The target is a bacteriophage T5 Orf172 DNA-binding domain-containing protein from Pseudomonadota: MESNEIVYVLSNAAMPGILKIGRTTQKGVEDRMSQLYSTGVPLPFDCEYAAMVDDCQKVESALHTAFGPYRINPKREFFEIEAEQAIAVLKLLKLEDVTPEIAADLNKGVTSSEKASAEKVKKQRRPRMDFHEMGIPDGSTLNFEDNVSTVEVCSNRNVLHEGEVTNLTAVTRKLLNNDYDVRPGPRWSFNGELLTEVYQATYGDED

The starting design is a 66-residue minibinder: ETVFAQYKRDYKRRMKEYINKVFEDVPESEFSDSELDELFIRAQKRFNRMMRREFRRKVREDMARQ

Here is the predicted structure of the unmutated complex.
């Protein structure tokens, strides 16, 4: 993988919803990836996608221009976009998907302690959803993903569904007809906003 | 309008303003790319913590009026 023309899309758990879009043509791509990491960065970068392309400078420049409205500051290559937006373009232009290779190279300079810290953040047990902490008062209607089913919030943790006091997880399981629990947050909304988004605003990762 | 709707409406503008202020007087030639990335990531983390603290406070105030 020496002297390759690569465009990469990186994420960082410290900055949810923000991506770095960059390129490398350097011999020893491994060395370039280790430069992206330093002991001062709160958490290591993760590779969302990386592609070998015909002209990485031109491809990178085109992506920076196309996503310019979402660029947070002109001095750094960070964009508030979904990874799929950049990946969709790169899939049209790629000569080869080199994501596994770049991900491996990113990890070579990371200590065991730093890897454990990053995994802890990714796997951190999240607080239980509390409707009142999230700004959702009793009497509020929550809408299910099917755009038909609803519940009414009746306490900090409970809802009314078909006249019965229950919890959102139980209702979700019932509506999906599953034998196992599924997360309710991505499947329910309040005033058109996914509970996952309200949850993140309320509890998010403070580390 | 809900407290969350206000939070969401202001988030992008305030984030860009905050990050721009952090970088306003940064001489790029005196810092490595990794140092500038570190500054950005730490500033973003600090901004998110500030916004979350403000959101939680406003929710508590709003719920107390209920």
């Amino acid at each position: 993988m020496e002297s390759n023309e690569i465009v990469y899309v990186l994420s960082n758990a410290a900055m949810p919803g923000i991506l770095k879009i960059g390129r490398t043509t350097q011999k020893g791509v491994e060395d370039r990836m280790s430069q992206l990491y330093s002991t001062g960065v709160p958490l290591p970068f993760d590779c969302e996608y990386a592609a070998m392309v015909d002209d990485c400078q031109k491809v990178e420049s085109a992506l920076h221009t196309a996503f310019g409205p979402y660029r947070i500051n002109p001095k750094r290559e960070f964009f508030e976009i979904e990874a799929e937006q950049a990946i969709a373009v790169l899939k049209l232009l790629k000569l080869e998907d080199v994501t596994p290779e770049i991900a491996a190279d990113l990890n070579k300079g990371v200590t065991s302690s730093e890897k454990a810290s990053a995994e802890k953040v990714k796997k951190q047990r999240r607080p239980r959803m509390d409707f009142h902490e999230m700004g959702i008062p009793d009497g509020s209607t929550l809408n299910f993903e099917d755009n038909v089913s609803t519940v009414e919030v009746c306490s900090n943790r409970n809802v009314l569904h078909e006249g019965e006091v229950t919890n959102l997880t139980a209702v979700t399981r019932k509506l999906l007809n599953n034998d196992y629990d599924v997360r309710p947050g991505p499947r329910w909304s309040f005033n058109g906003e996914l509970l996952t988004e309200v949850y993140q605003a309320t509890y998010g990762d403070e580390d | 309008e809900t407290v969350f709707a206000q939070y969401k409406r202001d988030y992008k503008r305030r984030m860009k303003e905050y990050i721009n202020k952090v970088f306003e007087d940064v001489p790029e030639s005196e810092f490595s790319d990794s140092e500038l990335d570190e500054l950005f990531i730490r500033a973003q983390k600090r901004f998110n913590r500030m916004m979350r603290r403000e959101f939680r406070r406003k929710v508590r105030e709003d719920m107390a009026r209920q």

The site has two parts. One is made largely of target loops, with hydrophobic Met15, Ile72 and Phe78 alongside basic Lys20, Lys75 and Arg76. The other includes target helices around His132 and Ala201. The binder spans both with two helices joined by a loop. Every structure and change in binding described here is a model's prediction, not a measurement.

## Mutant 1: positions 38 and 44

What happens with leucine in place of Glu38 and tyrosine in place of Gln44, both in the binder's second helix?

Result: Computed binding goes up, and this mutant becomes the parent sequence, the one on which replacements are made. Tyr44 lies against target Met15 and Ile18, as glutamine does, and its ring may cover them better. Glu38 rests on target Gly40, whereas Leu38 only grazes that loop. Neither replacement can take the credit alone.

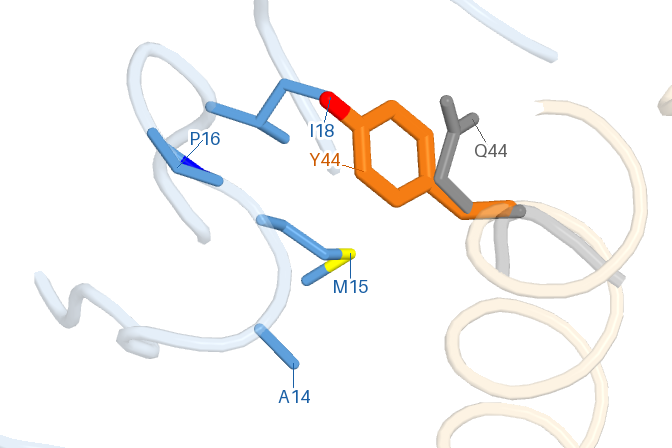
Tyrosine (new, orange) in place of Gln44 (old, gray), beside target Met15 and Ile18 (blue). In every panel, a dashed line is a polar contact in that particular model; the text goes by what most predictions agree on, which may be fewer bonds.

## Mutant 2: position 37

Does glutamate in place of Asp37, in the second helix, make a difference?

Result: It is predicted to be very harmful and is dropped. Aspartate forms salt bridges with target Lys20 and Arg76, while glutamate here keeps only the first. The charge is unchanged, so the longer side chain probably fits poorly.

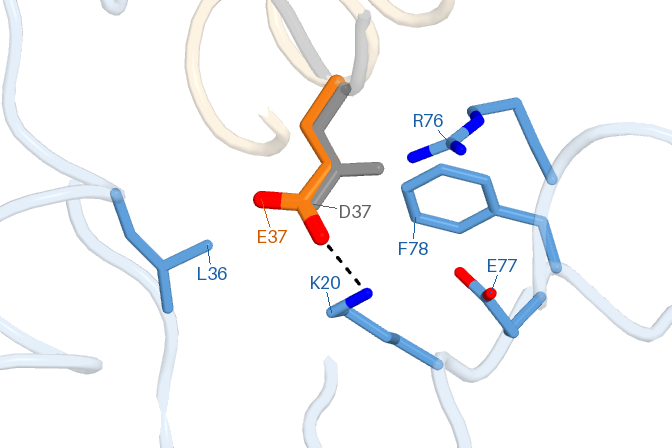
Glutamate in place of Asp37, near target Lys20, Arg76 and Phe78.

## Mutant 3: position 33

What about serine in place of Asp33, one turn earlier?

Result: Computed binding holds steady, and the parent sequence stays. Salt bridges to target Arg32 and Arg76 become hydrogen bonds, and the backbone bond to Arg76 survives. A small polar group seems sufficient.

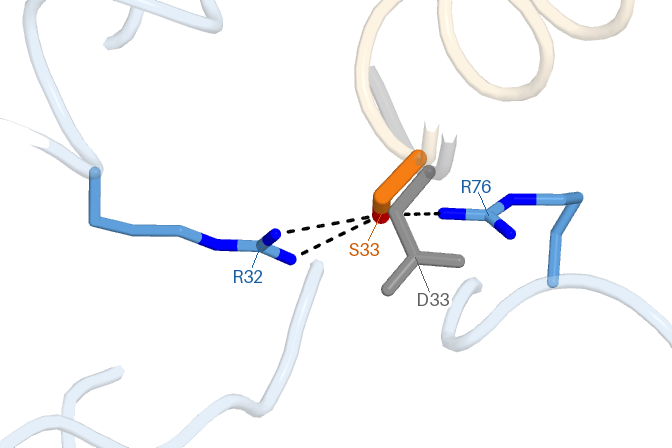
Serine in place of Asp33, with target Arg32 and Arg76.

## Mutant 4: positions 20 and 38

How does the binder fare with aspartate in place of Asn20, in the first helix, and glutamate in place of Leu38?

Result: The pair is predicted to be harmless, but is not kept. Asp20 preserves asparagine's hydrogen bond to target Asn73, and Glu38 settles back on target Gly40. Leucine at 38 therefore looks dispensable, at least in this company.

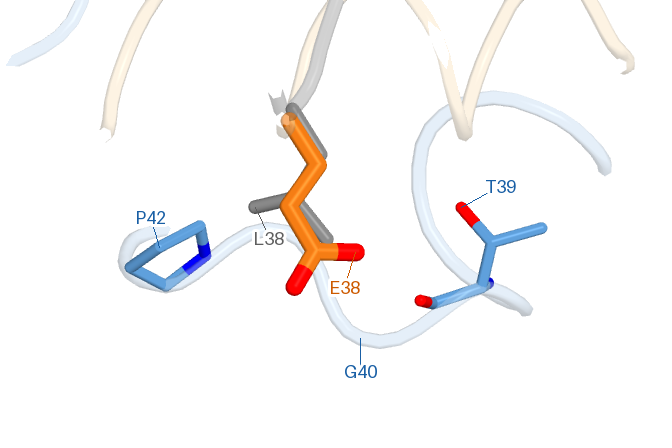
Glutamate in place of Leu38, by target Thr39, Gly40 and Pro42.

## Mutant 5: positions 44 and 45

What follows from glutamine in place of Tyr44 and methionine in place of Lys45?

Result: By the model, this mutant is about as likely to bind, so the parent sequence stands. Gln44 still meets target Met15 and Ile18. Met45 lies against target Ala14 and Pro42, where lysine only brushes Ala14. A gain at one position could be masking a loss at the other.

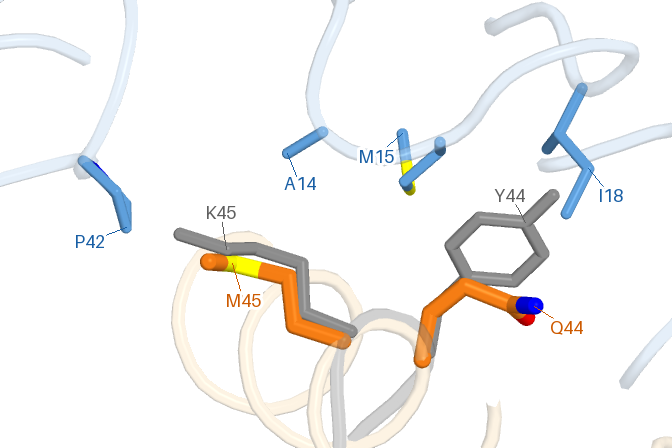
Glutamine in place of Tyr44 and methionine in place of Lys45, with target Ala14, Met15, Ile18 and Pro42.

## Mutant 6: position 19

In the first helix, what does arginine in place of Ile19 do?

Result: Computed binding goes down sharply, and Ile19 stays. Isoleucine nestles against target Ile72 and Asn73. Arginine still touches Ile72 and adds hydrogen bonds to the target backbone, but binder Met15 loses target Ile72, and binder Asn20 loses target Asn73. The long, charged chain apparently unsettles its neighbours.

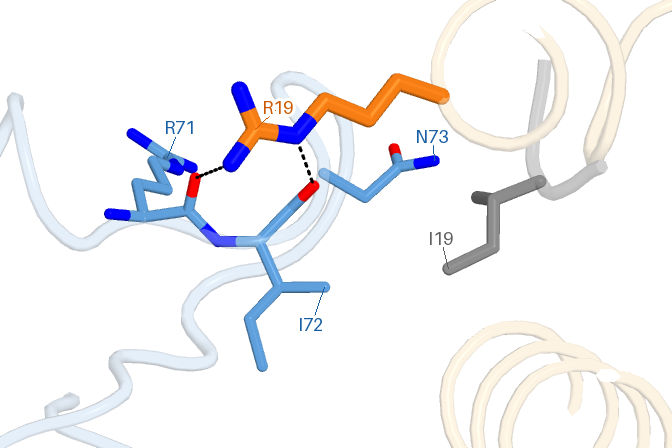
Arginine in place of Ile19, beside target Arg71, Ile72 and Asn73.

## Mutant 7: positions 34 and 39

Do asparagine in place of Ser34 and tyrosine in place of Leu39, in the second helix, change anything?

Result: Computed binding is much the same, and neither is adopted. Position 34 shifts its hydrogen bond from the backbone of target Gln35 to that of Arg32, and touches target Leu36. Neither residue at 39 makes lasting contact with the target.

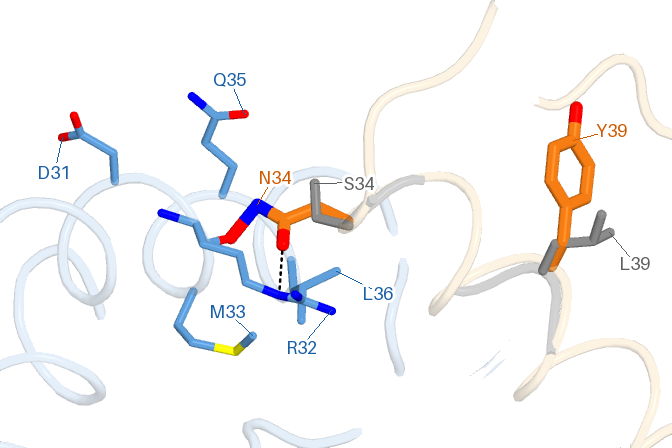
Asparagine in place of Ser34 and tyrosine in place of Leu39, with target Arg32, Gln35 and Leu36.

## Mutant 8: position 19

How does leucine in place of Ile19 compare with the parent sequence?

Result: It is predicted to be harmless, though not carried forward. Isoleucine's packing against target Ile72 and Asn73 gives way to a backbone hydrogen bond to Asn73, while binder Arg49 gains a salt bridge to target Asp207. A similarly sized hydrophobic residue seems acceptable where arginine is not.

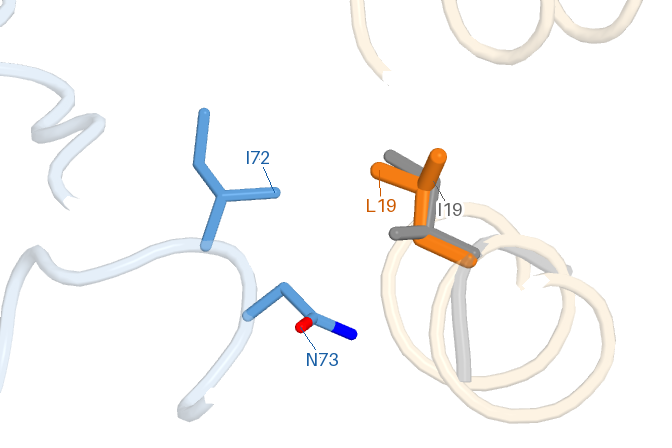
Leucine in place of Ile19, next to target Ile72 and Asn73.

## Mutant 9: positions 28 and 36

What comes of tryptophan in place of Glu28, in the loop, with valine in place of Leu36, in the second helix?

Result: The mutant is less likely to bind, by the model, and is set aside. Trp28 touches target Lys75 but cannot keep glutamate's salt bridge, and binder Phe23 loses its hold on that lysine. Val36, like leucine, contacts target Arg76. Either replacement could be responsible.

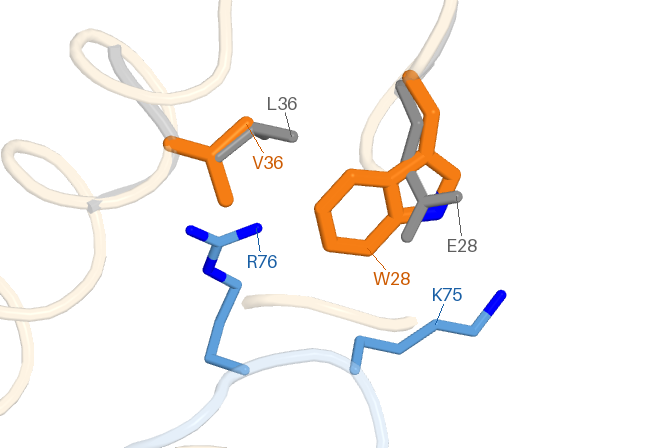
Tryptophan in place of Glu28 and valine in place of Leu36, with target Lys75 and Arg76.

## Mutant 10: positions 37 and 42

What if glutamate in place of Asp37 comes with asparagine in place of Arg42?

Result: Computed binding goes down steeply, and both are discarded. Position 42 has no stable target contact before or after. This time Glu37 bridges both target Lys20 and Arg76, so a missing salt bridge cannot explain both glutamate mutants. Side-chain length remains the likelier cause.

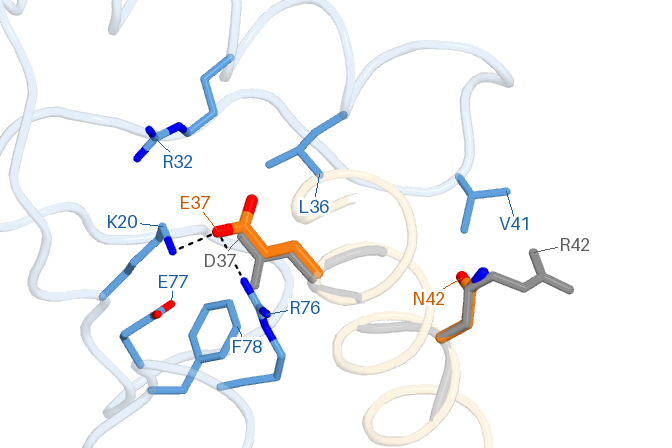
Glutamate in place of Asp37 and asparagine in place of Arg42, with target Lys20, Val41 and Arg76.

## Mutant 11: position 36

Does isoleucine in place of the binder's Leu36 matter?

Result: The replacement is predicted to be highly harmful, so leucine remains. Both isomers touch target Arg76, but binder Asp33 loses its backbone bond to that arginine, and binder Glu28 its salt bridge to target Lys75. Branching next to the backbone, which valine shares, may strain this part of the helix.

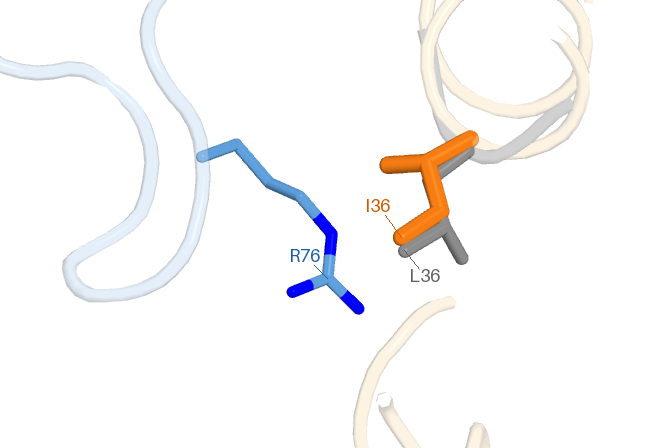
Isoleucine in place of binder Leu36, against target Arg76.

## Mutant 12: positions 40 and 53

Further along the second helix, what is the effect of aspartate in place of Phe40 and asparagine in place of Arg53?

Result: By the model, binding is far less likely, and the pair is rejected. The mutant cannot be placed reliably on the target. In the parent sequence, Phe40 sits among target Met15, Ile72, Arg76 and Phe78, while Arg53 has no steady partner. Trading that ring for a charge is the probable cause, though it is not tested alone.

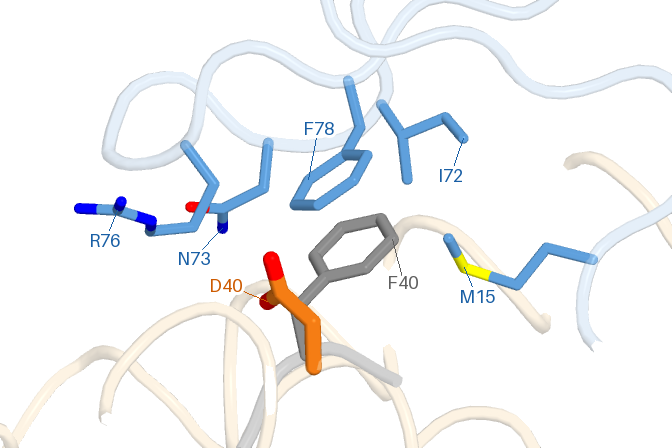
Aspartate in place of Phe40, overlaid on the parent's pose among target Met15, Ile72, Arg76 and Phe78.

## Mutant 13: position 35

And threonine in place of Glu35, in the same helix?

Result: Computed binding hardly moves, and the parent sequence is retained. Neither side chain engages the target consistently. The salt bridge from binder Glu28 to target Lys75 disappears, which suggests it is not essential.

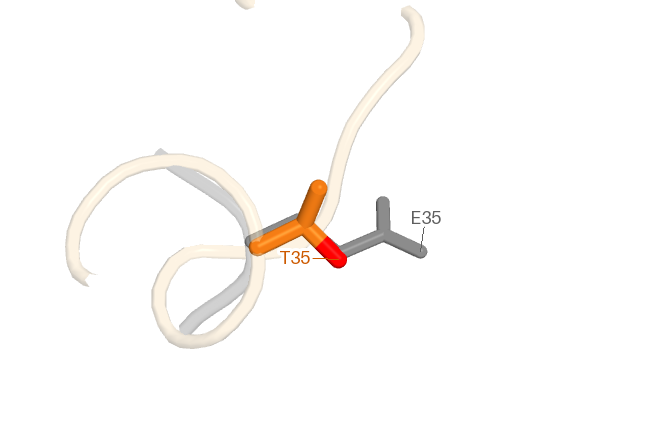
Threonine in place of Glu35, with no target residue near enough to show.

## Mutant 14: positions 33 and 39

Where do leucine in place of Asp33 and tyrosine in place of Leu39 lead?

Result: They are predicted to be harmful and are left behind. Leu33 only skims target Arg32 and Arg76, losing aspartate's salt bridges and backbone bond. Tyr39 again stays clear of the target, so the loss of polar contacts at 33 is the more plausible reason.

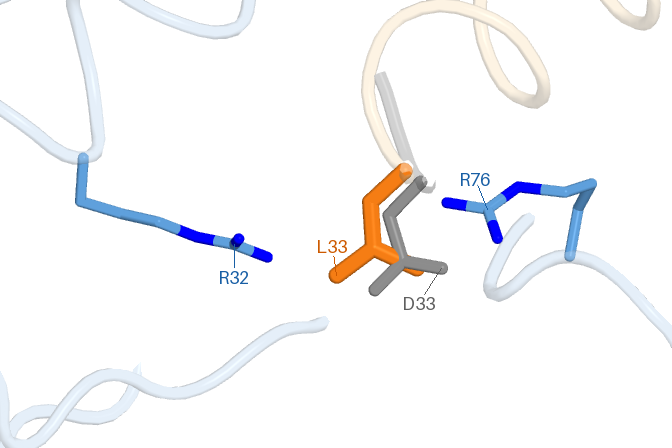
Leucine in place of Asp33, near target Arg32 and Arg76.

## Mutant 15: position 15

What does arginine in place of the binder's Met15, in the first helix, bring?

Result: It is predicted to be helpful, and this mutant becomes the parent sequence. Arg15 keeps methionine's contact with target Ile72 and adds a salt bridge to target Glu80. Its hydrocarbon stem probably stands in for methionine while its charged tip reaches the acid.

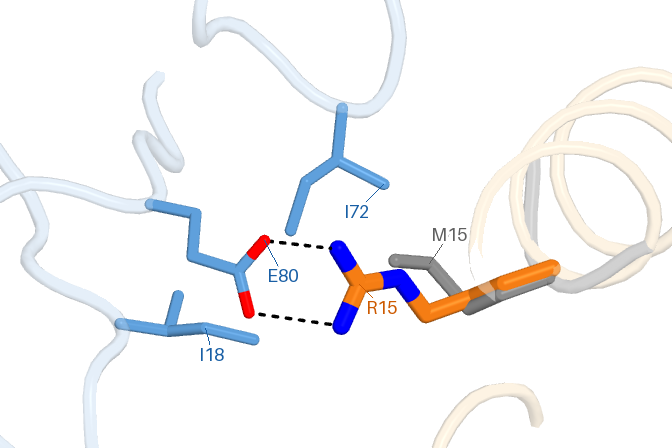
Arginine in place of binder Met15, with target Ile18, Ile72 and Glu80.

## Mutant 16: positions 37 and 55

How do alanine in place of Asp37 and arginine in place of Phe55, both in the second helix, turn out?

Result: Computed binding goes down a long way, and neither is kept. The model finds no dependable arrangement for the complex. Alanine cannot make aspartate's bridges to target Lys20 and Arg76, and arginine removes the ring lying on target Ala201 and Thr202. The two effects cannot be separated.

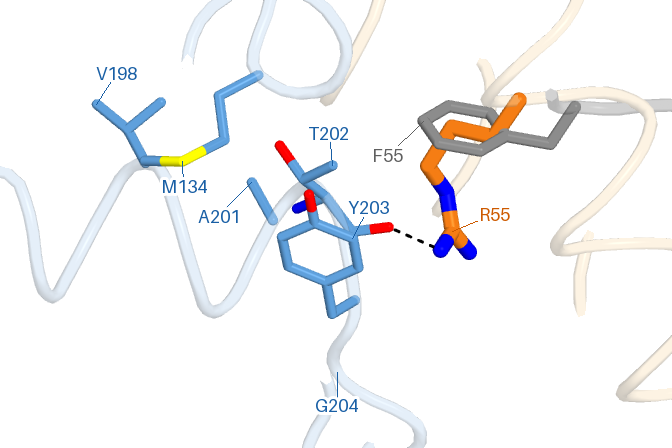
Arginine in place of Phe55, with target Val198, Ala201 and Thr202.

## Mutant 17: positions 34 and 45

What happens with aspartate in place of Ser34 and glutamate in place of Lys45?

Result: Together they are predicted to be harmless, and the parent sequence is unchanged. Asp34 keeps serine's contact with target Leu36 and adds target Met33. Position 45 only grazes the target with either charge, which may explain its tolerance.

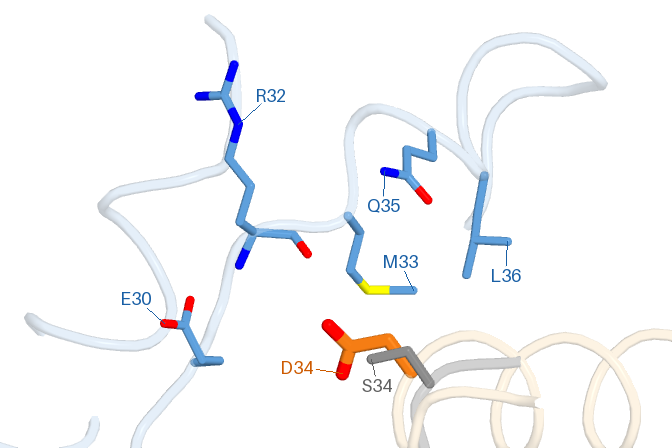
Aspartate in place of Ser34, near target Arg32, Met33 and Leu36.

## The best design

Mutant 15 is the best overall: ETVFAQYKRDYKRRRKEYINKVFEDVPESEFSDSELDLLFIRAYKRFNRMMRREFRRKVREDMARQ

It carries arginine in place of Met15, leucine in place of Glu38 and tyrosine in place of Gln44. By the model, it is far more likely to bind than the starting design, and its interface is predicted with confidence.

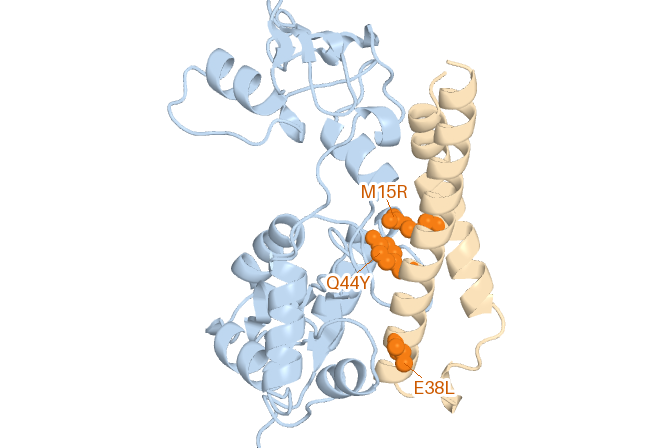
The final complex, with the target pale blue, the binder pale orange and the side chains that differ from the start as orange spheres.

## What does this target want?

Around target Lys20 and Arg76, the predictions favor a precise fit from the binder: aspartate at 37, leucine at 36 and a small polar residue at 33. Over target Met15 and Ile72, they favor hydrophobic cover, supplied by binder Phe40, Ile41 and Tyr44, with isoleucine or leucine at 19 and an arginine at 15 that reaches target Glu80. Binder Phe4, Tyr7 and Phe55 cover the target helix around Ala201, although none is tested alone.

Binder positions 34, 35, 39 and 45 appear tolerant. The predictions argue against glutamate at 37, isoleucine at 36 and arginine at 19 and, less directly, against leucine at 33 or a charge at 40. Near target Arg76, even a replacement that keeps the charge or the size can cost much of the predicted binding.